Researcher: The target is an S-adenosylmethionine-dependent methyltransferase domain-containing protein from Gammaproteobacteria, possibly a single domain: MTVAMSEADVKLPLEFIDFSAVAEDACRLFHGRGHTYAGFEHMNIDWLSPVALITLYKEEENDYLLLLAESLQAQLGEQCKTVLVQFRCRERAPTALFLGEECHRTEITENGMTFNLEFGRAQNTGLFLDMANGRQWVKEQSENANVLNLFSYTCAFSVAALAGGADKVMNVDLSRTSLTMGRDNHRSNGHDLKRVKFEGVDIFKSYGRLRKHGPYDLLISDPPSFQKGSVDIKRDYSKIIKRIPQLMKPGGKVMLCLNAPELGEQFLFDNVVEHCPDCVFQEQLAPPVVFKEAEEGKGLKVLIFTYLPKAG

The starting minibinder is: MKRFVSKEDRKKLDKILQKADKEFKDNLDKISNEQLRMLRFLVKFGNLELAEKYFKFLQERVE

Predicted complex (target, then binder):
């Protein structure tokens, strides 16, 4: 296999990566999807020790990708055993090995927590790195808390809650496969599974069950922008917000997440003021700085509210 | 949220704060300091429709 490119045509994103800041924890190395680096809008690079994962949203030349993989491994050193490329621009987002050993799953760390990732099976690996600061916030807020984790996916917020000393966590997601990964994530952290529940149900049809396990000290809502047959965030976020009074303890915290580039924070404020004005805005959590966006408001939005109802 | 606020809208937003001082500061048994901070946040943020809606919500709490 020959890696040969014209010197005049070779532009690698490596000049924008601070390899001296790379640690054992998983992190985004290069966030081209933020549009802050002209010519690289189609590319993200993640460090998921011992894997470097390149994610492409547009096709690239194979010789370019081989050079990029070799250059990444050279900079990361012997700790980088594998370079994978995922082609999100292709049907079913296939993943291919570009350097080193095959790897179908790995265990990564983040802020003292452990998460299991899978490669080459689904479009997503099992953890969204832009939420790292949200998970740290949950860890810091969860001591003795009864936590409700809506749209839990692989239950990364639940792991953070238990790491922070939560009393109980209720995880809700339609995907039983994702909840199974969530159970495995808790096991990898040595967590007492008696404190964690996993409900593979439609939230909108399960209100009575969720209420019975309440009231909650912390509610986390991290819905997908769209999930066929289930969720359209523009239509359905109001339904979640309307339920806060029946789910939450007075003084409880509500984390509302929004990951749709076309919807800004105003979408969440509009829904809160309209449908649960007893929720008072506290703060917005920024993603790690590497996830910066050229246009403000395009990335992940995480808003924290306190539920302060009127007594009586 | 909107980044630019017209002079007319800024004037209306300032009036909301003046009304809040008159109507809410003596009703702290019904309106929390956190809720008054929320109103001030919405006014500072410059979204007139949201600030007016939240002000009316607080009025209902006082009544």
């Amino acid at each position: 296999m020959t890696v040969a490119m014209s010197e005049a045509d070779v532009k690698l994103p490596l000049e924008f990566i601070d390899f001296s800041a790379v640690a054992e924890d998983a992190c985004r190395l290069f966030h081209g999807r933020g549009h802050t680096y002209a010519g690289f809008e189609h590319m993200n690079i993640d460090w998921l020790s011992p894997v470097a994962l390149i994610t492409l949203y547009k096709e690239e030349e194979n010789d370019y990708l081989l050079l990029l993989a070799e250059s990444l491994q050279a900079q990361l050193g012997e700790q980088c055993k594998t370079v994978l490329v995922q082609f999100r621009c292709r049907e079913r987002a296939p993943t291919a090995l570009f350097l080193g050993e095959e790897c179908h799953r790995t265990e990564i760390t983040e802020n003292g927590m452990t998460f299991n990732l899978e490669f080459g099976r689904a479009q997503n690996t099992g953890l969204f790195l832009d939420m790292a600061n949200g998970r740290q916030w949950v860890k810091e807020q969860s001591e003795n808390a009864n936590v409700l984790n809506l749209f839990s996916y692989t239950c990364a917020f639940s792991v953070a809650a238990l790491a922070g000393g939560a009393d109980k966590v209720m995880n809700v997601d339609l995907s039983r496969t994702s909840l199974t990964m969530g159970r495995d994530n808790h096991r990898s952290n040595g967590h007492d599974l008696k404190r964690v529940k996993f409900e593979g149900v439609d939230i909108f049809k399960s209100y009575g069950r969720l209420r019975k396990h309440g009231p909650y000290d912390l509610l986390i809502s991290d819905p997908p922008s769209f999930q066929k047959g289930s969720v359209d965030i523009k239509r359905d976020y109001s339904k979640i917000i309307k339920r806060i009074p029946q789910l939450m303890k007075p003084g409880g915290k509500v984390m509302l997440c929004l990951n749709a580039p076309e919807l800004g924070e105003q979408f969440l404020f509009d829904n809160v003021v309209e449908h649960c004005p007893d929720c008072v805005f506290q703060e917005q959590l920024a993603p790690p700085v590497v996830f910066k966006e050229a246009e403000e408001g395009k990335g992940l939005k995480v808003l924290i509210f306190t539920y302060l109802p009127k007594a009586g | 949220m909107k980044r630019f606020v017209s002079k007319e809208d800024r004037k209306k937003l300032d009036k909301i704060l003046q009304k809040a001082d008159k109507e809410f500061k003596d009703n702290l048994d019904k309106i929390s300091n956190e809720q008054l901070r929320m109103l001030r946040f919405l006014v500072k943020f410059g979204n007139l429709e949201l600030a007016e809606k939240y002000f009316k919500f607080l009025q209902e709490r006082v009544e």

Modeller: All structures and outcomes here are computed predictions, not measurements.

Researcher: The first variant combines p.Met38Phe, p.Asn47Tyr and p.Phe57Tyr. The binder's Met38, in helix 2, rests against target Val280 and Phe281; loop residue Asn47 grazes target Gln266; Phe57, in helix 3, meets target Pro277 and Asp278. Is predicted binding preserved, improved or reduced?

Modeller: Improved, making this the working design. On the target, whose residues here all have three-digit numbers, Phe38 additionally reaches Phe269 and Val273, Tyr47 lies against Gln266 and Phe269, and Tyr57 keeps Pro277 while hydrogen-bonding to Asp278. Fuller hydrophobic coverage probably helps, though no substitution can be credited individually.

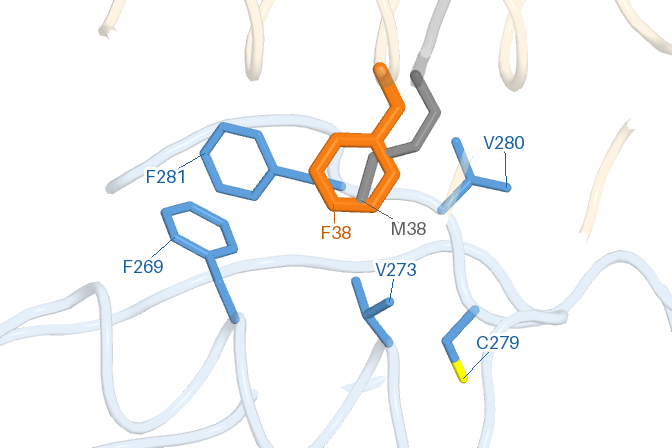
Binder p.Met38Phe, old side chain gray and new orange, with target Phe269, Val273, Val280 and Phe281 in blue. These views use one predicted model apiece and draw its polar contacts as dashes; some don't hold up in repeat predictions, and the text doesn't count them.

Researcher: Gln35 in helix 2 skims Val280 and Leu308, nearby Phe41 contacts Phe269 and Phe281, and Tyr57 bonds to Asp278. Which direction does modelled binding move with p.Gln35Lys, p.Phe41Leu and p.Tyr57Phe?

Modeller: Sharply downward, with no reliable placement of the binder. The added charge, lost ring or missing hydroxyl could each contribute.

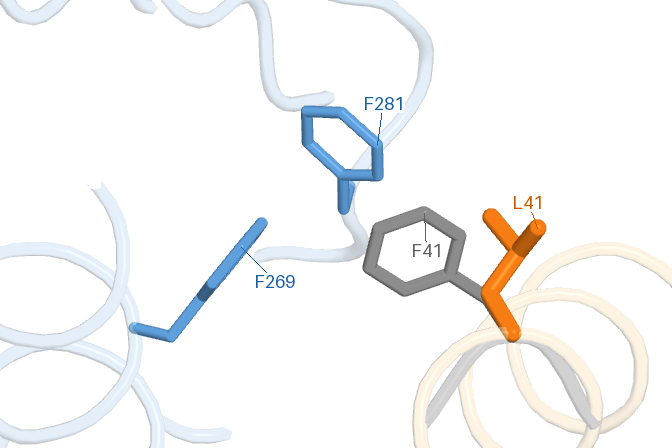
Binder p.Phe41Leu overlaid on the earlier pose, beside target Phe269 and Phe281.

Researcher: Phe38 sits among Phe269, Val273, Val280 and Phe281. How would you characterise the impact of p.Phe38Ala on the bound state?

Modeller: It is predicted to be greatly destabilised, and no convincing complex emerges. A methyl group probably cannot fill the hydrophobic space the ring occupies.

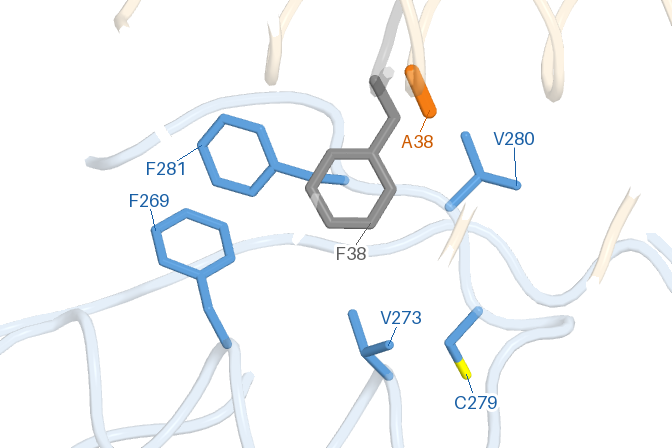
Binder p.Phe38Ala among target Phe269, Val273, Val280 and Phe281.

Researcher: Phe41 lies against Phe269 and Phe281. Say whether p.Phe41Tyr raises binding.

Modeller: It doesn't; predicted binding is about flat, so Phe41 stays. Tyrosine keeps both partners, although Phe38 loses Val280. The ring seems sufficient without a hydroxyl.

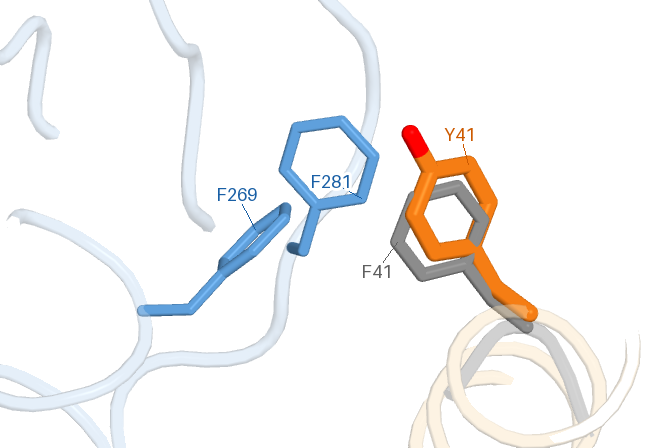
Binder p.Phe41Tyr beside target Phe269 and Phe281.

Researcher: Phe38 and Phe41 share Phe269 and Phe281, while Tyr47 covers Gln266 and Phe269. Is computed binding preserved, improved or reduced following p.Phe38Gln, p.Phe41Leu and p.Tyr47His?

Modeller: Greatly reduced. Gln38 hydrogen-bonds to the backbone of Cys279 and Phe281, and Leu41 keeps its partners, but His47 only brushes Asp270. The binder shifts, losing contacts including Arg3's bond to Gln266. The new hydrogen bonds apparently cannot replace the aromatic packing.

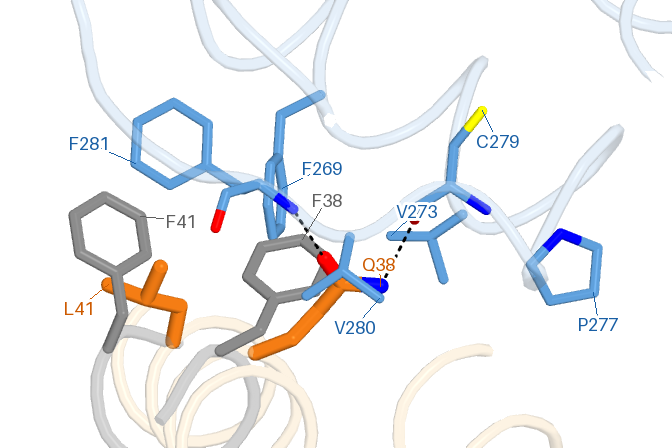
Binder p.Phe38Gln and p.Phe41Leu with target Phe269, Val273, Cys279 and Phe281.

Researcher: Gln35 makes only glancing contact with Val280 and Leu308. Which way does predicted binding move with p.Gln35Lys alone?

Modeller: Steeply downward, leaving no dependable pose. This substitution could therefore account for the earlier loss when it accompanies p.Phe41Leu and p.Tyr57Phe. Glutamine's sparse contacts don't explain the sensitivity.

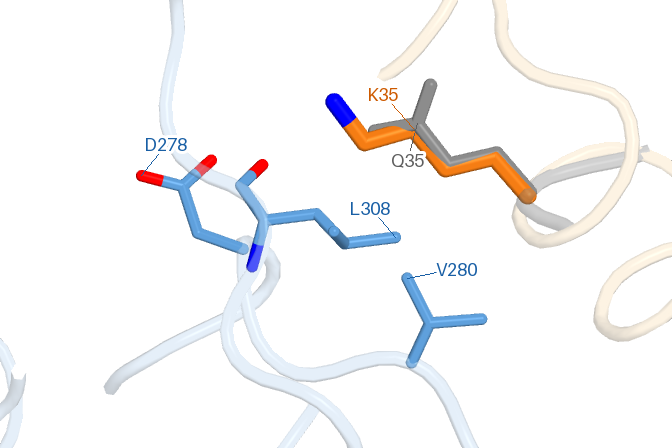
Binder p.Gln35Lys overlaid on the earlier pose, near target Asp278, Val280 and Leu308.

Researcher: Glu34 in helix 2 touches Leu308. In helix 3, Leu50 meets Phe269, Asp270 and Val273, while Arg61 forms a salt bridge with Asp278, bonds to Leu308's backbone and touches Lys310. How do p.Glu34Ala, p.Leu50Pro and p.Arg61Lys affect the bound state?

Modeller: Its predicted stability is essentially unaltered, and none is kept. In a different pose, Ala34 meets Phe281, Pro50 meets Val273, and Lys61 has no lasting partner. The rearrangement may offset the lost contacts.

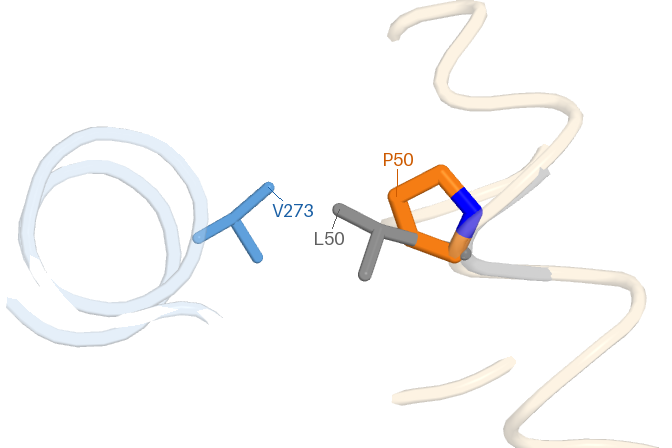
Binder p.Leu50Pro near target Val273, with the old binder overlaid on the new pose.

Researcher: Loop residue Arg3 hydrogen-bonds to Gln266. Say whether p.Arg3Gln raises binding.

Modeller: It doesn't; modelled binding is roughly level, so Arg3 stays. Gln3 scarcely reaches Gln266, suggesting that this hydrogen bond contributes little.

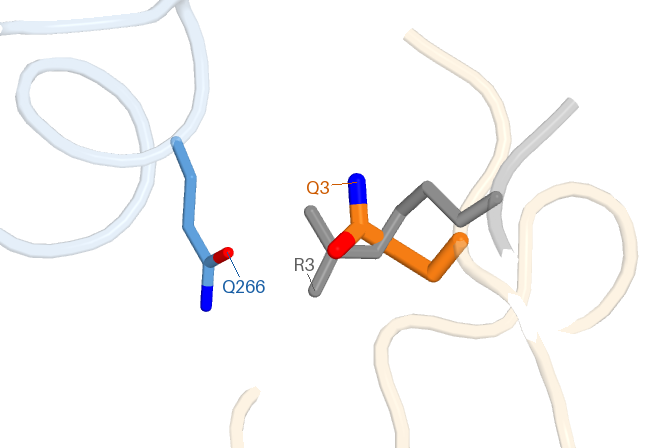
Binder p.Arg3Gln beside target Gln266.

Researcher: Phe41 contacts Phe269 and Phe281. In helix 3, Lys53 touches Val273 and pairs with Glu274, while Tyr57 bonds to Asp278. Is expected binding preserved, improved or reduced following p.Phe41Trp, p.Lys53Arg and p.Tyr57Phe?

Modeller: Greatly reduced, without a trustworthy pose. Tryptophan may be too bulky where phenylalanine and tyrosine fit, but the altered charged group and lost hydroxyl are also suspects.

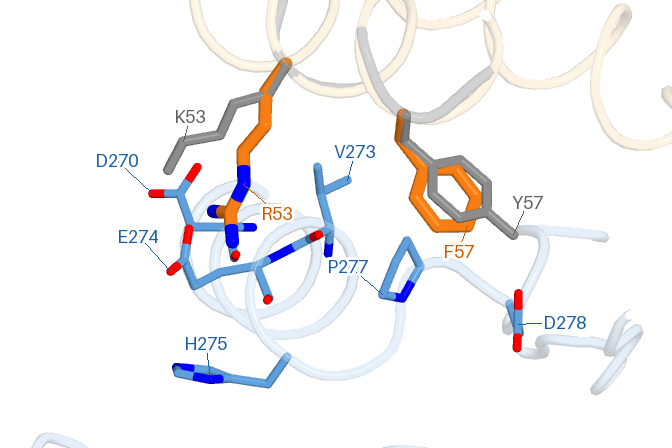
Binder p.Lys53Arg and p.Tyr57Phe overlaid on the earlier pose, with target Val273, Glu274, Pro277 and Asp278.

Researcher: Glu34 leans on Leu308. Which direction does predicted binding move with p.Glu34Pro?

Modeller: Nowhere; it stays about flat, leaving the working design unchanged. Pro34 also touches Leu308, so this contact apparently needs no negative charge.

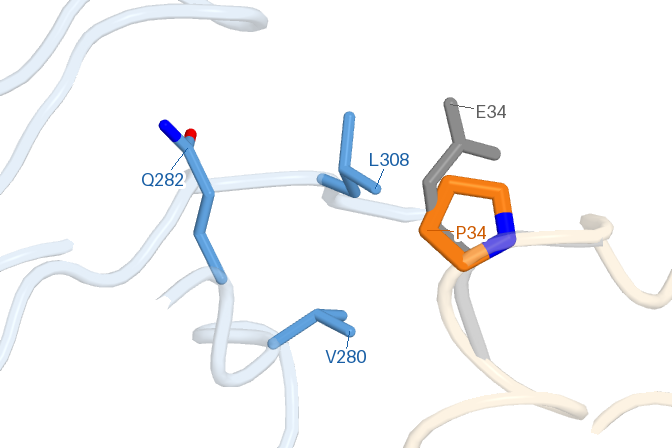
Binder p.Glu34Pro near target Val280, Gln282 and Leu308.

Researcher: Met1, in the opening loop, touches Gln284; Gln35 skims Val280 and Leu308; Tyr47 covers Gln266 and Phe269. How would you characterise the impact of p.Met1Arg, p.Gln35Trp and p.Tyr47Trp?

Modeller: The modelled bound state is destabilised. Trp35 spreads over Pro277, Asp278, Val280 and Leu308, and Trp47 adds a hydrogen bond to Gln266, but Arg1 finds no stable partner and Arg3 loses its bond. Losing methionine's packing may outweigh the gains, though the effects aren't separable.

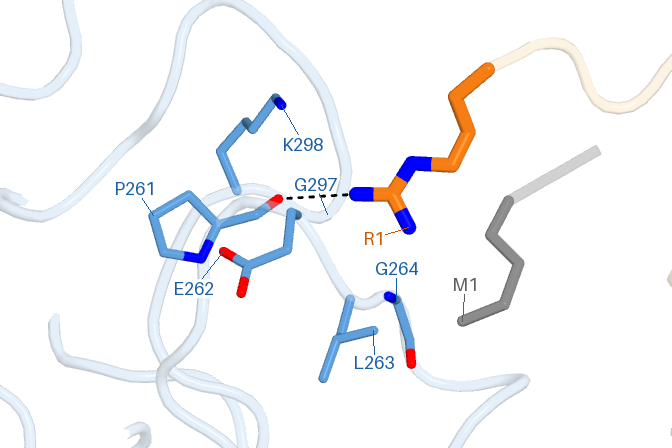
Binder p.Met1Arg near target Glu262, Leu263 and Lys298, with the old binder overlaid on the new pose.

Researcher: Leu50 sits against Phe269, Asp270 and Val273. Say whether p.Leu50Ala raises predicted binding.

Modeller: It does, and this becomes the working design. Ala50 retains only Phe269, which binder Leu42 now reaches too. A smaller side chain may let the helices settle closer, despite bringing binder Glu49 near the similarly charged Asp270.

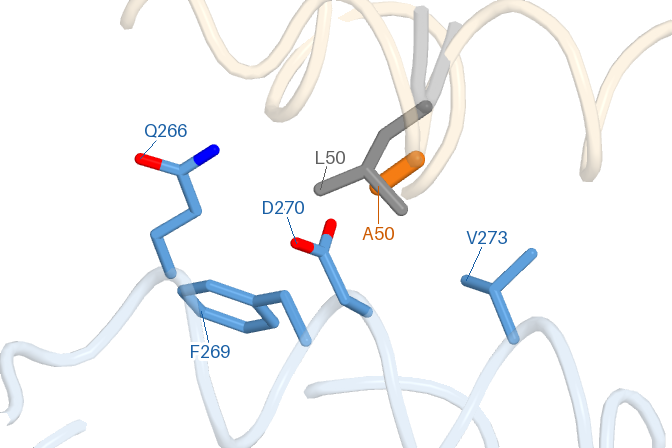
Binder p.Leu50Ala with target Gln266, Phe269, Asp270 and Val273.

Researcher: Gln35 now grazes just Val280. Is computed binding preserved, improved or reduced following p.Gln35Lys in this background?

Modeller: Greatly reduced. Lys35 lies against Gln282 and bonds to its backbone, with the binder positioned differently. Lysine here seems to disfavor the original arrangement in both backgrounds.

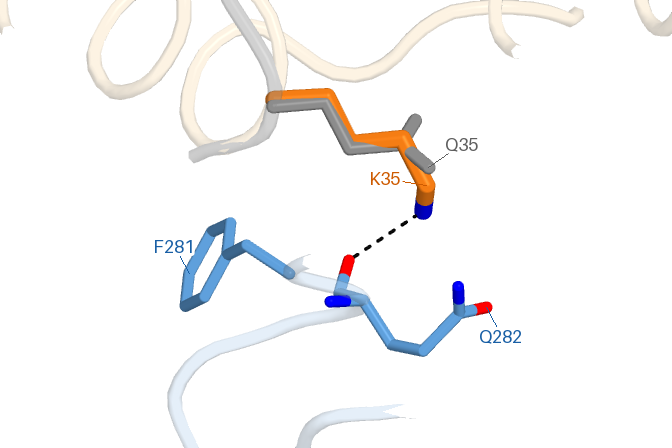
Binder p.Gln35Lys near target Phe281 and Gln282, with the old binder overlaid on the new pose.

Researcher: Met1 now contacts Phe269, Phe281 and Gln284; Leu42 in helix 2 meets Phe269; Glu49 in helix 3 sits near Asp270. Which way does modelled binding move with p.Met1Gln, p.Leu42Val and p.Glu49Ile?

Modeller: Sharply downward, and the binder's placement becomes uncertain. Any relief of charge repulsion is probably outweighed by poorer hydrophobic packing around Phe269.

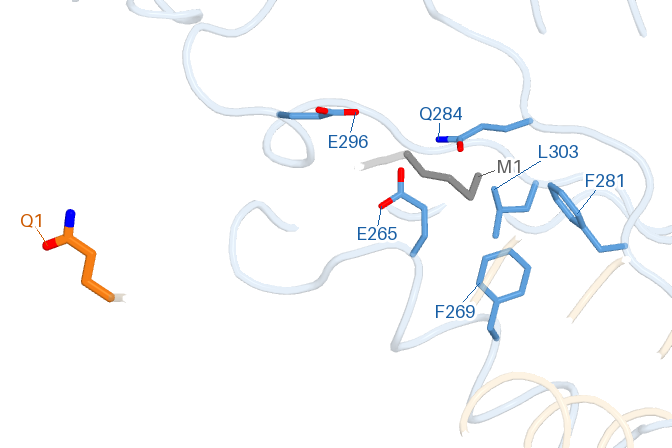
Binder p.Met1Gln overlaid on the earlier pose, with target Phe269, Phe281 and Gln284.

Researcher: Arg10, in helix 1, has no consistent target partner. What does p.Arg10Gln do to the bound state?

Modeller: Its predicted stability is about unaltered, so Arg10 stays. Gln10 also lacks a partner, which probably explains the tolerance, although binder Lys2 loses its backbone hydrogen bond to Glu296.

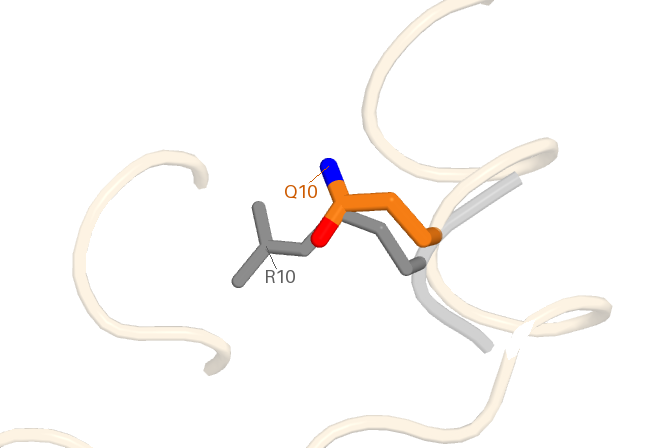
Binder p.Arg10Gln, with no target residue close enough to draw.

Researcher: Met1 rests on Phe269, Phe281 and Gln284, Lys2 bonds to Glu296, and Arg61 pairs with Asp278 and touches Lys310. Say whether p.Met1Tyr, p.Lys2Val and p.Arg61Asn together raise binding.

Modeller: They don't; they lower predicted binding greatly, leaving no credible pose. A rigid ring may fit poorly in flexible methionine's place, and asparagine cannot form the salt bridge, but no single cause is isolated.

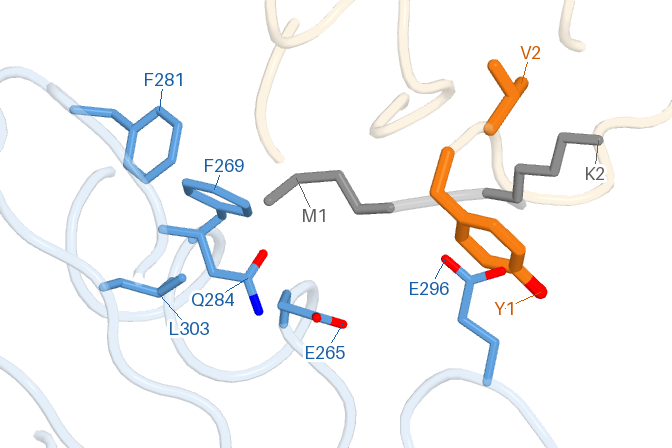
Binder p.Met1Tyr and p.Lys2Val overlaid on the earlier pose, with target Phe269, Phe281, Gln284 and Glu296.

Researcher: Which design comes out best?

Modeller: The one carrying p.Met38Phe, p.Asn47Tyr, p.Leu50Ala and p.Phe57Tyr. Its interface is confidently modelled, and it is predicted to bind far better than the start: MKRFVSKEDRKKLDKILQKADKEFKDNLDKISNEQLRFLRFLVKFGYLEAAEKYFKYLQERVE

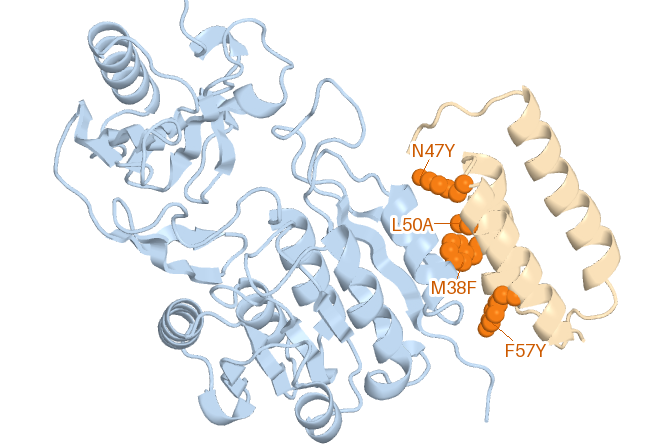
The final complex, target pale blue and binder pale orange, with side chains differing from the start as orange spheres.

Researcher: What does this target want from a binder?

Modeller: The predictions favor hydrophobic coverage of target Phe269, Val273, Val280 and Phe281. On the binder, that means phenylalanine at 38, phenylalanine or tyrosine at 41, and a small alanine at 50, supported by Met1, Leu42, Tyr47 and Tyr54. Around that core, Tyr57 and Arg61 engage target Asp278, and Lys53 pairs with target Glu274, though their individual value is unresolved. Binder positions 3, 10 and 34 tolerate the substitutions tried. The predictions argue against alanine at 38 and lysine at 35 and, from combined substitutions only, against replacing Met1 or exchanging the core aromatics for smaller or polar residues.